Researcher: The target is a ketosteroid isomerase-like protein from Dyadobacter: MSAANSILSIQSDPAAYIGIHQLILRYTDVINLRDWEALPEIFANGAVWRALSPVNLQFTGLEVIRKSIPESVAKTEYLIQFATGTIIELESDSRAMVRSHLAEFGRFKETGQALQAIGIFRDIVVKQNDLWKFQERIFELRFPTSLSE

The starting minibinder is: SKEESLKKLEKKIEKYVKQLSKDDDDGSNQFEIFYTVYYLYRWAKKNGISKSELRRVLEDVKDGQDDDHTREIVDKMISILDDMNFEFDDDD

A model of the two together, with the target as the first chain:
Amino acid sequence: MSAANSILSIQSDPAAYIGIHQLILRYTDVINLRDWEALPEIFANGAVWRALSPVNLQFTGLEVIRKSIPESVAKTEYLIQFATGTIIELESDSRAMVRSHLAEFGRFKETGQALQAIGIFRDIVVKQNDLWKFQERIFELRFPTSLSE
Amino acid sequence: SKEESLKKLEKKIEKYVKQLSKDDDDGSNQFEIFYTVYYLYRWAKKNGISKSELRRVLEDVKDGQDDDHTREIVDKMISILDDMNFEFDDDD
């Protein structure tokens, strides 16, 4: 009964809720401000960032993330992300699973094509030295997912 | 005509593949490749070109490329297209 366990866990640990929710928001803030020096503050050393099929992309390890996320964003003329709908399921004092929704809008420099995405992030977050960080951040694209107009 | 649309599609793909080949390393342009495939399919559909026909034109463009990096971009496009299974779930 994951939903029931999640509800109980959140009610028993409001500091974890605040810290994890801030982590989710800081990710979008880092991307939107291009504050790349903050990436080690939000990703664990062995973290994985991944976009599922049909995008099929994975960055493994903080060093790859620190290089590849900025390079990916740099392909855009502009990019703005919005995060919402955060649901947190605590597994322990130092580990949680998180689901959140992302909307983002931008434009690619090289092809000039619009980037318009709606998706779900499914995360594993861990607390290290009183900081919540992503151990795993997986993007599931929900729009565009149909090839309809 | 459909023949004219297929020729236009081939030209579009050649142009985009050249653009996408400029700065790709470590997967940093993967989202741009994804959106290129998405918009190519939308254009193809509006012009009466099926997913399988689009796939074939991609293969033909790949066969015409000299450069391994450019062929890799086309392979990524084909992989994305194959993972987009929307013809039976196409709505709105």
């Amino acid at each position: 009964m994951s939903a029931a366990n999640s509800i109980l866990s959140i009610q028993s640990d409001p500091a974890a809720y605040i810290g994890i929710h801030q982590l989710i928001l800081r990710y979008t803030d880092v991307i939107n401000l291009r504050d790349w020096e903050a990436l080690p503050e939000i990703f664990a050393n062995g973290a994985v960032w991944r976009a599922l099929s049909p995008v099929n992309l994975q960055f493994t390890g903080l060093e790859v993330i620190r290089k590849s996320i900025p390079e990916s964003v740099a392909k855009t003329e502009y990019l703005i992300q919005f995060a919402t709908g955060t649901i947190i399921e605590l597994e322990s004092d130092s580990r949680a699973m998180v689901r959140s929704h992302l909307a983002e809008f931008g434009r690619f420099k090289e092809t000039g094509q619009a980037l318009q995405a709606i998706g779900i992030f499914r995360d594993i977050v861990v607390k290290q030295n009183d900081l919540w960080k992503f151990q795993e951040r997986i993007f599931e694209l929900r729009f565009p997912t149909s090839l309809s107009e | 005509s459909k023949e004219e649309s297929l020729k236009k599609l081939e030209k579009k793909i050649e142009k985009y593949v050249k653009q996408l080949s400029k700065d790709d390393d470590d997967g940093s342009n993967q989202f741009e490749i994804f959106y290129t495939v998405y918009y190519l399919y939308r254009w193809a559909k509006k012009n009466g070109i099926s997913k399988s026909e689009l796939r074939r034109v991609l293969e033909d463009v790949k066969d015409g490329q000299d450069d391994d990096h450019t062929r890799e971009i086309v392979d990524k496009m084909i992989s994305i297209l194959d993972d987009m299974n929307f013809e039976f779930d196409d709505d709105d």

Modeller: All structures and binding outcomes here are predictions, with no measurements behind them.

Researcher: What does Gly27Asp + Ser28Val do? In binder helix 2, Gly27 grazes target Leu57 and Ser72, while Ser28 rests against target Glu71.

Modeller: Predicted binding is stronger, and this variant becomes the parent. Asp27 meets target Leu57, and Val28 spans target Ser68, Glu71 and Lys75. Fuller packing probably helps, though either substitution could be responsible.

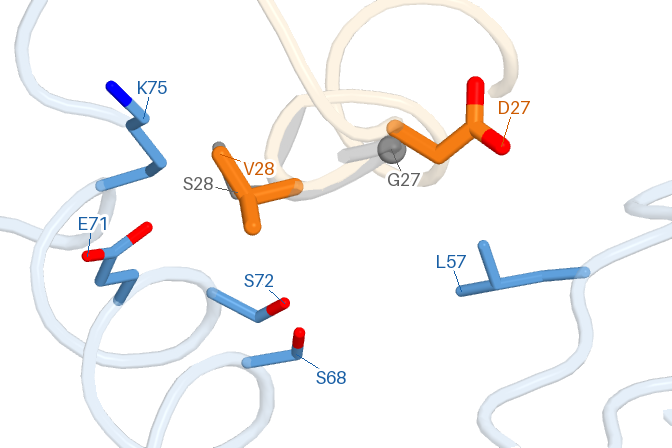
Gly27Asp + Ser28Val beside target Leu57, Ser68, Glu71 and Lys75, with old side chains gray, new ones orange and target residues blue. Each close-up shows one of several predicted models, with close polar atoms joined by dashes; the text counts only contacts that most of the models share.

Researcher: And Asp23Glu + Asp27Leu + Phe31Leu + Phe34Tyr? Asp23 forms a salt bridge with target Lys75, and Asp27 touches Leu57. Phe31 sits among target Trp49, Ala51, Val55, Leu57 and Phe108, and Phe34 among Pro54, Val55, Leu141 and Pro144.

Modeller: Predicted binding is much weaker, with no reliable pose. Disturbing two hydrophobic patches is a plausible cause, but the four substitutions cannot be separated.

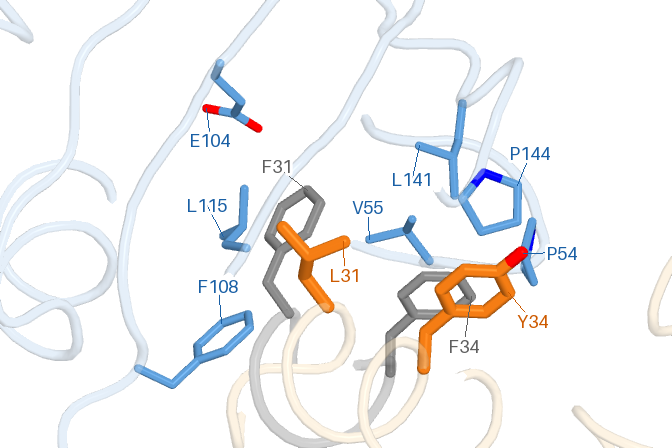
Phe31Leu + Phe34Tyr with target Pro54, Val55, Phe108 and Leu141.

Researcher: What about Asn29Ala + Tyr35Phe + Tyr38Val + Tyr41Arg? Tyr35 contacts target Phe108, Leu115 and Pro144 and hydrogen-bonds to the Gln116 backbone. Tyr38 touches target Pro144, and the other two lack steady contacts.

Modeller: This gives stronger predicted binding, so all four carry forward. Phe35 keeps its neighbours without the hydrogen bond, suggesting the hydroxyl is dispensable. Val38 still touches target Pro144, Ala29 reaches target Lys75, and Arg41 stays unengaged. The credit belongs to the group.

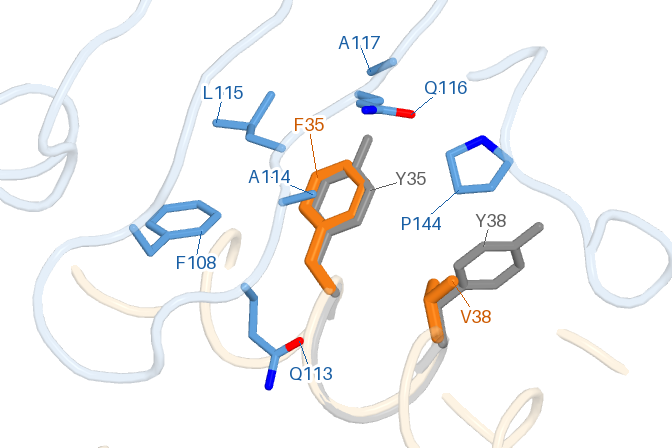
Tyr35Phe + Tyr38Val near target Phe108, Leu115, Gln116 and Pro144.

Researcher: How does Glu32Gln + Tyr39Phe fare? Glu32 lies against target Phe108 and hydrogen-bonds to both the side chain and backbone of Thr111. Tyr39 touches target Gln113.

Modeller: Binding is predicted to be weaker. Both positions keep their packing, but the Thr111 hydrogen bonds vanish, as does one from binder Gln19 to the target's Glu110 backbone. An amide probably replaces the carboxylate poorly as an acceptor.

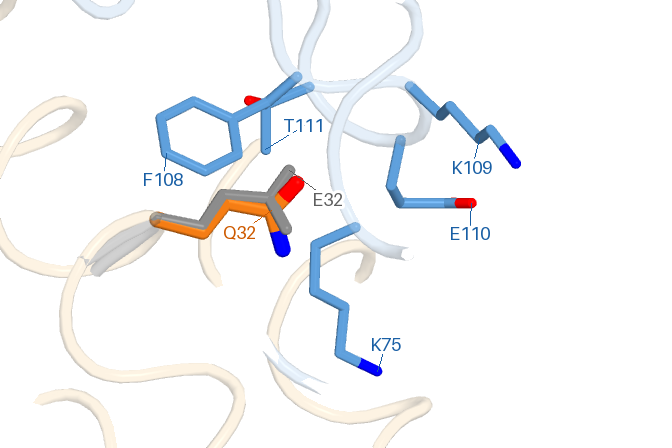
Glu32Gln beside target Phe108, Glu110 and Thr111.

Researcher: And Phe34Trp + Tyr39His, where the old rings contact the target's Pro54 patch and Gln113, respectively?

Modeller: Predicted binding is far weaker, and no convincing pose emerges. Tryptophan may be too bulky for that patch, though histidine could contribute.

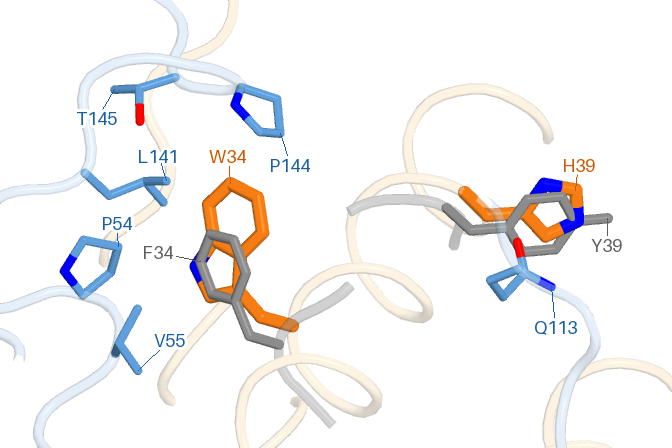
Phe34Trp + Tyr39His with target Pro54, Gln113, Leu141 and Pro144.

Researcher: What of Val28Leu + Phe34Tyr? Val28 lies along target Ser68, Glu71 and Lys75, and Phe34 covers that same nonpolar patch.

Modeller: Much weaker binding is predicted. Leu28 loses target Lys75. Tyr34 hydrogen-bonds to the target's Pro144 backbone but leaves Val55, and binder Asp25 loses its salt bridge to target Lys67. The larger side chains may shift the helix, costing more than one hydrogen bond repays.

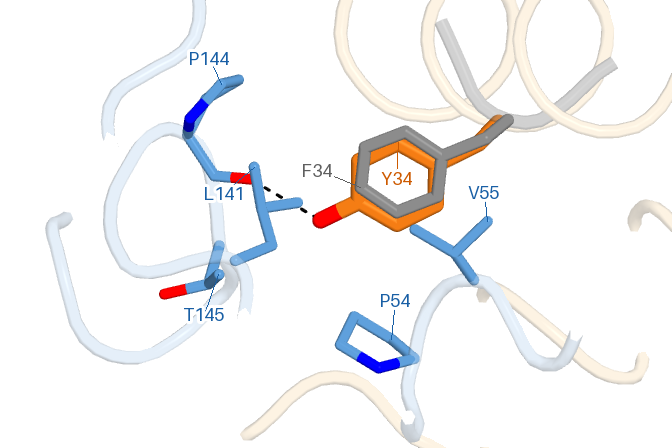
Phe34Tyr among target Pro54, Val55, Leu141 and Pro144.

Researcher: What happens with Phe31Trp + Glu32Thr? Phe31 occupies the target's Trp49 patch, and Glu32 bonds to target Thr111.

Modeller: Predicted binding is far weaker than the parent's. Trp31 reaches target Phe139 but loses Leu57, while Thr32 touches only target Phe108. Threonine is probably too short to keep the Thr111 bonds, and the bigger ring may also fit poorly.

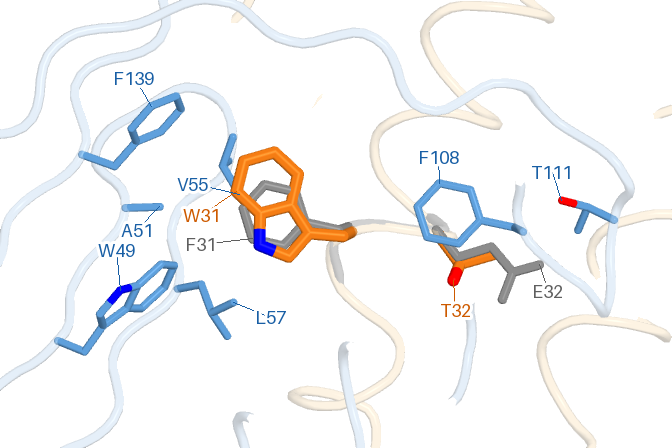
Phe31Trp + Glu32Thr near target Trp49, Leu57, Phe108, Thr111 and Phe139.

Researcher: And Glu32Leu + Asp83Gln? Glu32 holds target Thr111, while Asp83, in a binder loop, touches target Pro54 and hydrogen-bonds to Asn56.

Modeller: The variant has much weaker predicted binding. Gln83 adds a hydrogen bond to target Ser53. Leu32 lies against target Phe108, Glu110 and Thr111, but its side chain cannot hydrogen-bond, and binder Gln19 and Leu20 lose their packing there. Nonpolar contact seems a poor replacement for the carboxylate.

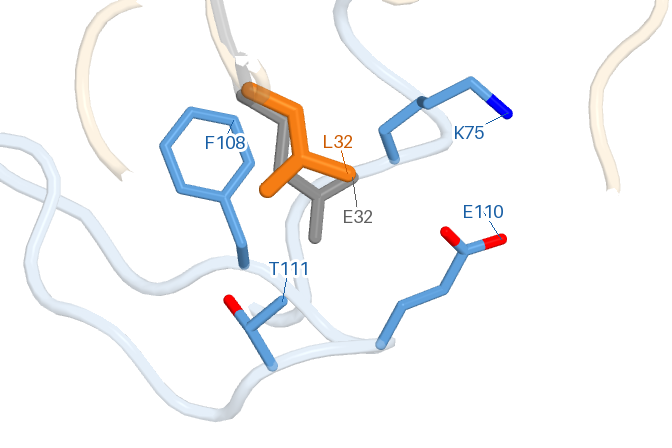
Glu32Leu beside target Phe108, Glu110 and Thr111.

Researcher: How about Phe34Leu + Phe88Leu? Phe34 sits on the target's Pro54 patch, and loop residue Phe88 just brushes target Thr145.

Modeller: Predicted binding is about the same, so the parent stays. Leu34 keeps target Pro54, Val55 and Leu141 but not Pro144, and Leu88 has no lasting contact. A smaller hydrophobic side chain appears adequate at 34.

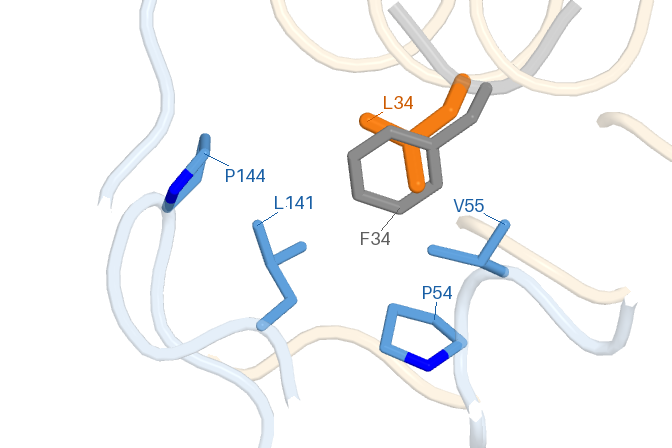
Phe34Leu among target Pro54, Val55, Leu141 and Pro144.

Researcher: And Gln30Val + Phe35Val? Gln30 hydrogen-bonds to the target's Val55 backbone and touches Leu57. Phe35 contacts target Phe108, Leu115, Gln116 and Pro144.

Modeller: Predicted binding becomes much weaker. Val30 touches both partners but loses the hydrogen bond. Val35 gains target Gln113 while losing Gln116 and Pro144, probably because it cannot span the ring's footprint. Either loss could matter.

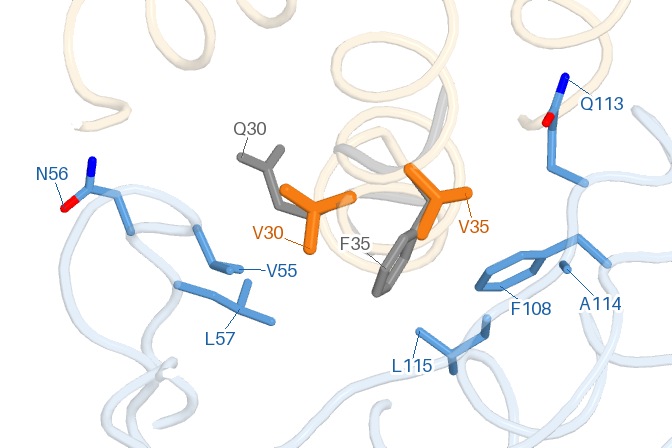
Gln30Val + Phe35Val near target Val55, Leu57, Phe108 and Leu115.

Researcher: What does Asp23Ser + Met84Thr do in the binder's loops? Asp23 pairs with target Lys75, and Met84 leans on target Pro54 and Ser146.

Modeller: It makes predicted binding stronger and becomes the parent. Ser23 hydrogen-bonds to Lys75, while Thr84 has no steady contact. Binder Asp83 and Asn85 gain hydrogen bonds to target Ser53, and Asn85 meets Pro54. The loops may settle better, but the cause is unclear.

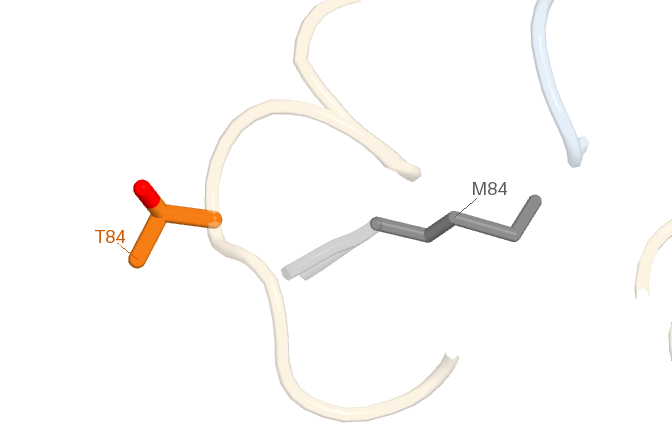
Met84Thr, with the old binder laid onto the new pose and no target residue close enough to draw.

Researcher: And Lys45Tyr + Phe88Tyr, where neither old residue steadily contacts the target?

Modeller: Predicted binding is essentially unchanged, and the parent is kept. Neither tyrosine engages the target. Both recently gained bonds to target Ser53 disappear, suggesting they contribute little.

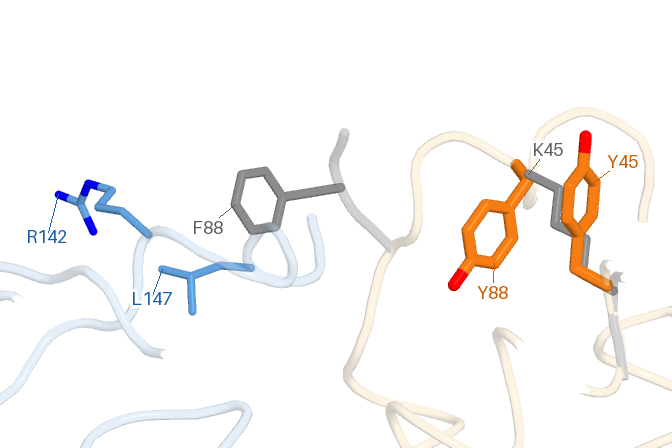
Lys45Tyr + Phe88Tyr with target Arg142 and Leu147.

Researcher: What about Ala29Ser + Val38Ile? Ala29 now only skims target Lys75, and Val38 touches target Pro144.

Modeller: There is no real change in predicted binding, so neither is retained. Ser29 and Ile38 make the same contacts as before, which probably reflects tolerance for conservative substitutions here.

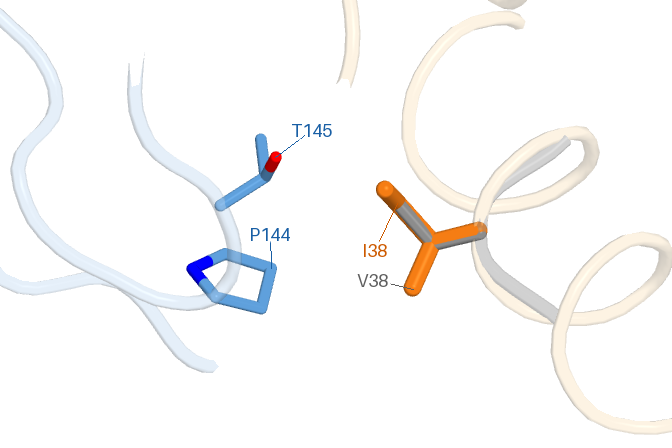
Val38Ile beside target Pro144 and Thr145.

Researcher: And Glu32Ile + Arg41Gln? Glu32 bonds to target Thr111, while Arg41 hardly reaches target Ser146.

Modeller: Far weaker binding is predicted, without a dependable pose. Losing the carboxylate is the likeliest cause, given the other variants at 32.

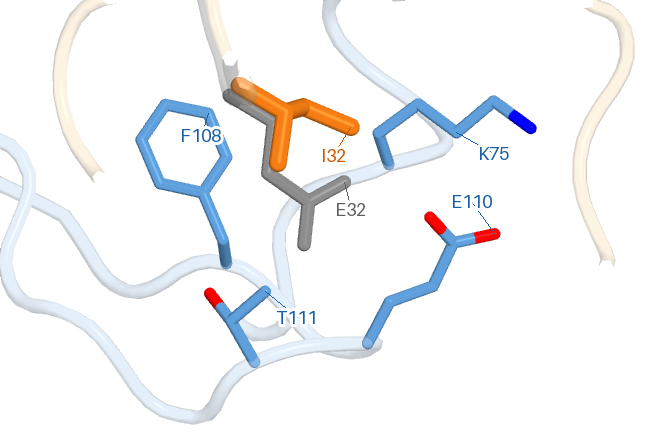
Glu32Ile with target Lys75, Phe108, Glu110 and Thr111.

Researcher: How does Phe35Leu + Phe88Trp fare? Phe35 covers target Phe108, Leu115, Gln116 and Pro144, and Phe88 has no steady partner.

Modeller: Predicted binding is much weaker. Leu35 loses Gln116, and Trp88 merely grazes target Leu147. Binder Phe31 trades target Trp49 and Leu57 for Leu115 and Ala117, so the ring at 35 may help seat the whole helix.

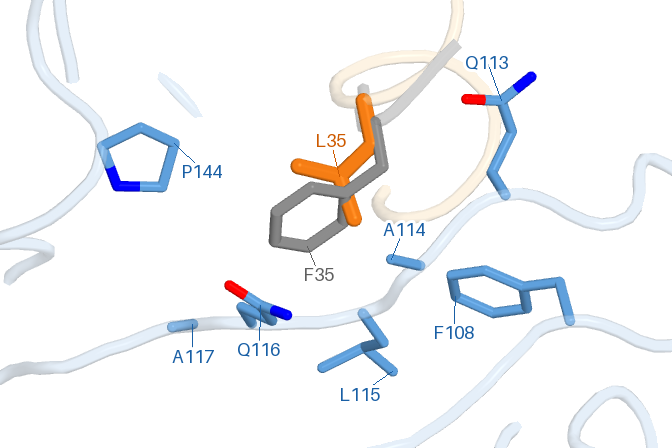
Phe35Leu near target Phe108, Leu115, Gln116 and Pro144.

Researcher: Which design is best overall?

Modeller: The one carrying Asp23Ser + Gly27Asp + Ser28Val + Asn29Ala + Tyr35Phe + Tyr38Val + Tyr41Arg + Met84Thr. Its interface is confidently modelled, and its predicted binding is far stronger than the starting design's: SKEESLKKLEKKIEKYVKQLSKSDDDDVAQFEIFFTVVYLRRWAKKNGISKSELRRVLEDVKDGQDDDHTREIVDKMISILDDTNFEFDDDD

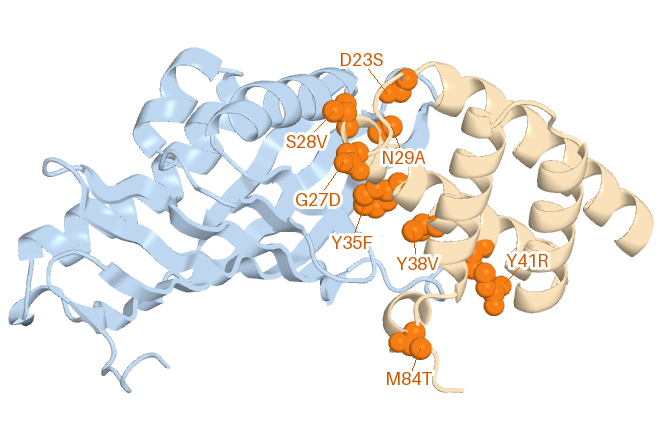
The final complex, with the target pale blue, the binder pale orange and side chains that differ from the start as orange spheres.

Researcher: What does this target want from a binder?

Modeller: The predictions favor a helix with hydrophobic side chains of the right size. Binder Phe31 covers target Trp49, Val55 and Leu57. Phenylalanine or leucine at 34 suits target Pro54 and Leu141, and an aromatic ring at 35 spans target Phe108, Leu115 and Pro144.

They also favor polar anchors, chiefly binder Glu32 bonding to target Thr111, and possibly Gln30 bonding to the target's Val55 backbone. Around these, binder Ser23, Asp27 and Val28 accompany predicted gains, while positions 29, 38 and 45 appear tolerant.

Since substitutions always come in groups, each position's role is an inference. Still, the predictions argue against replacing Glu32 or Phe31, enlarging residue 34, or exchanging the ring at 35 for a smaller aliphatic side chain.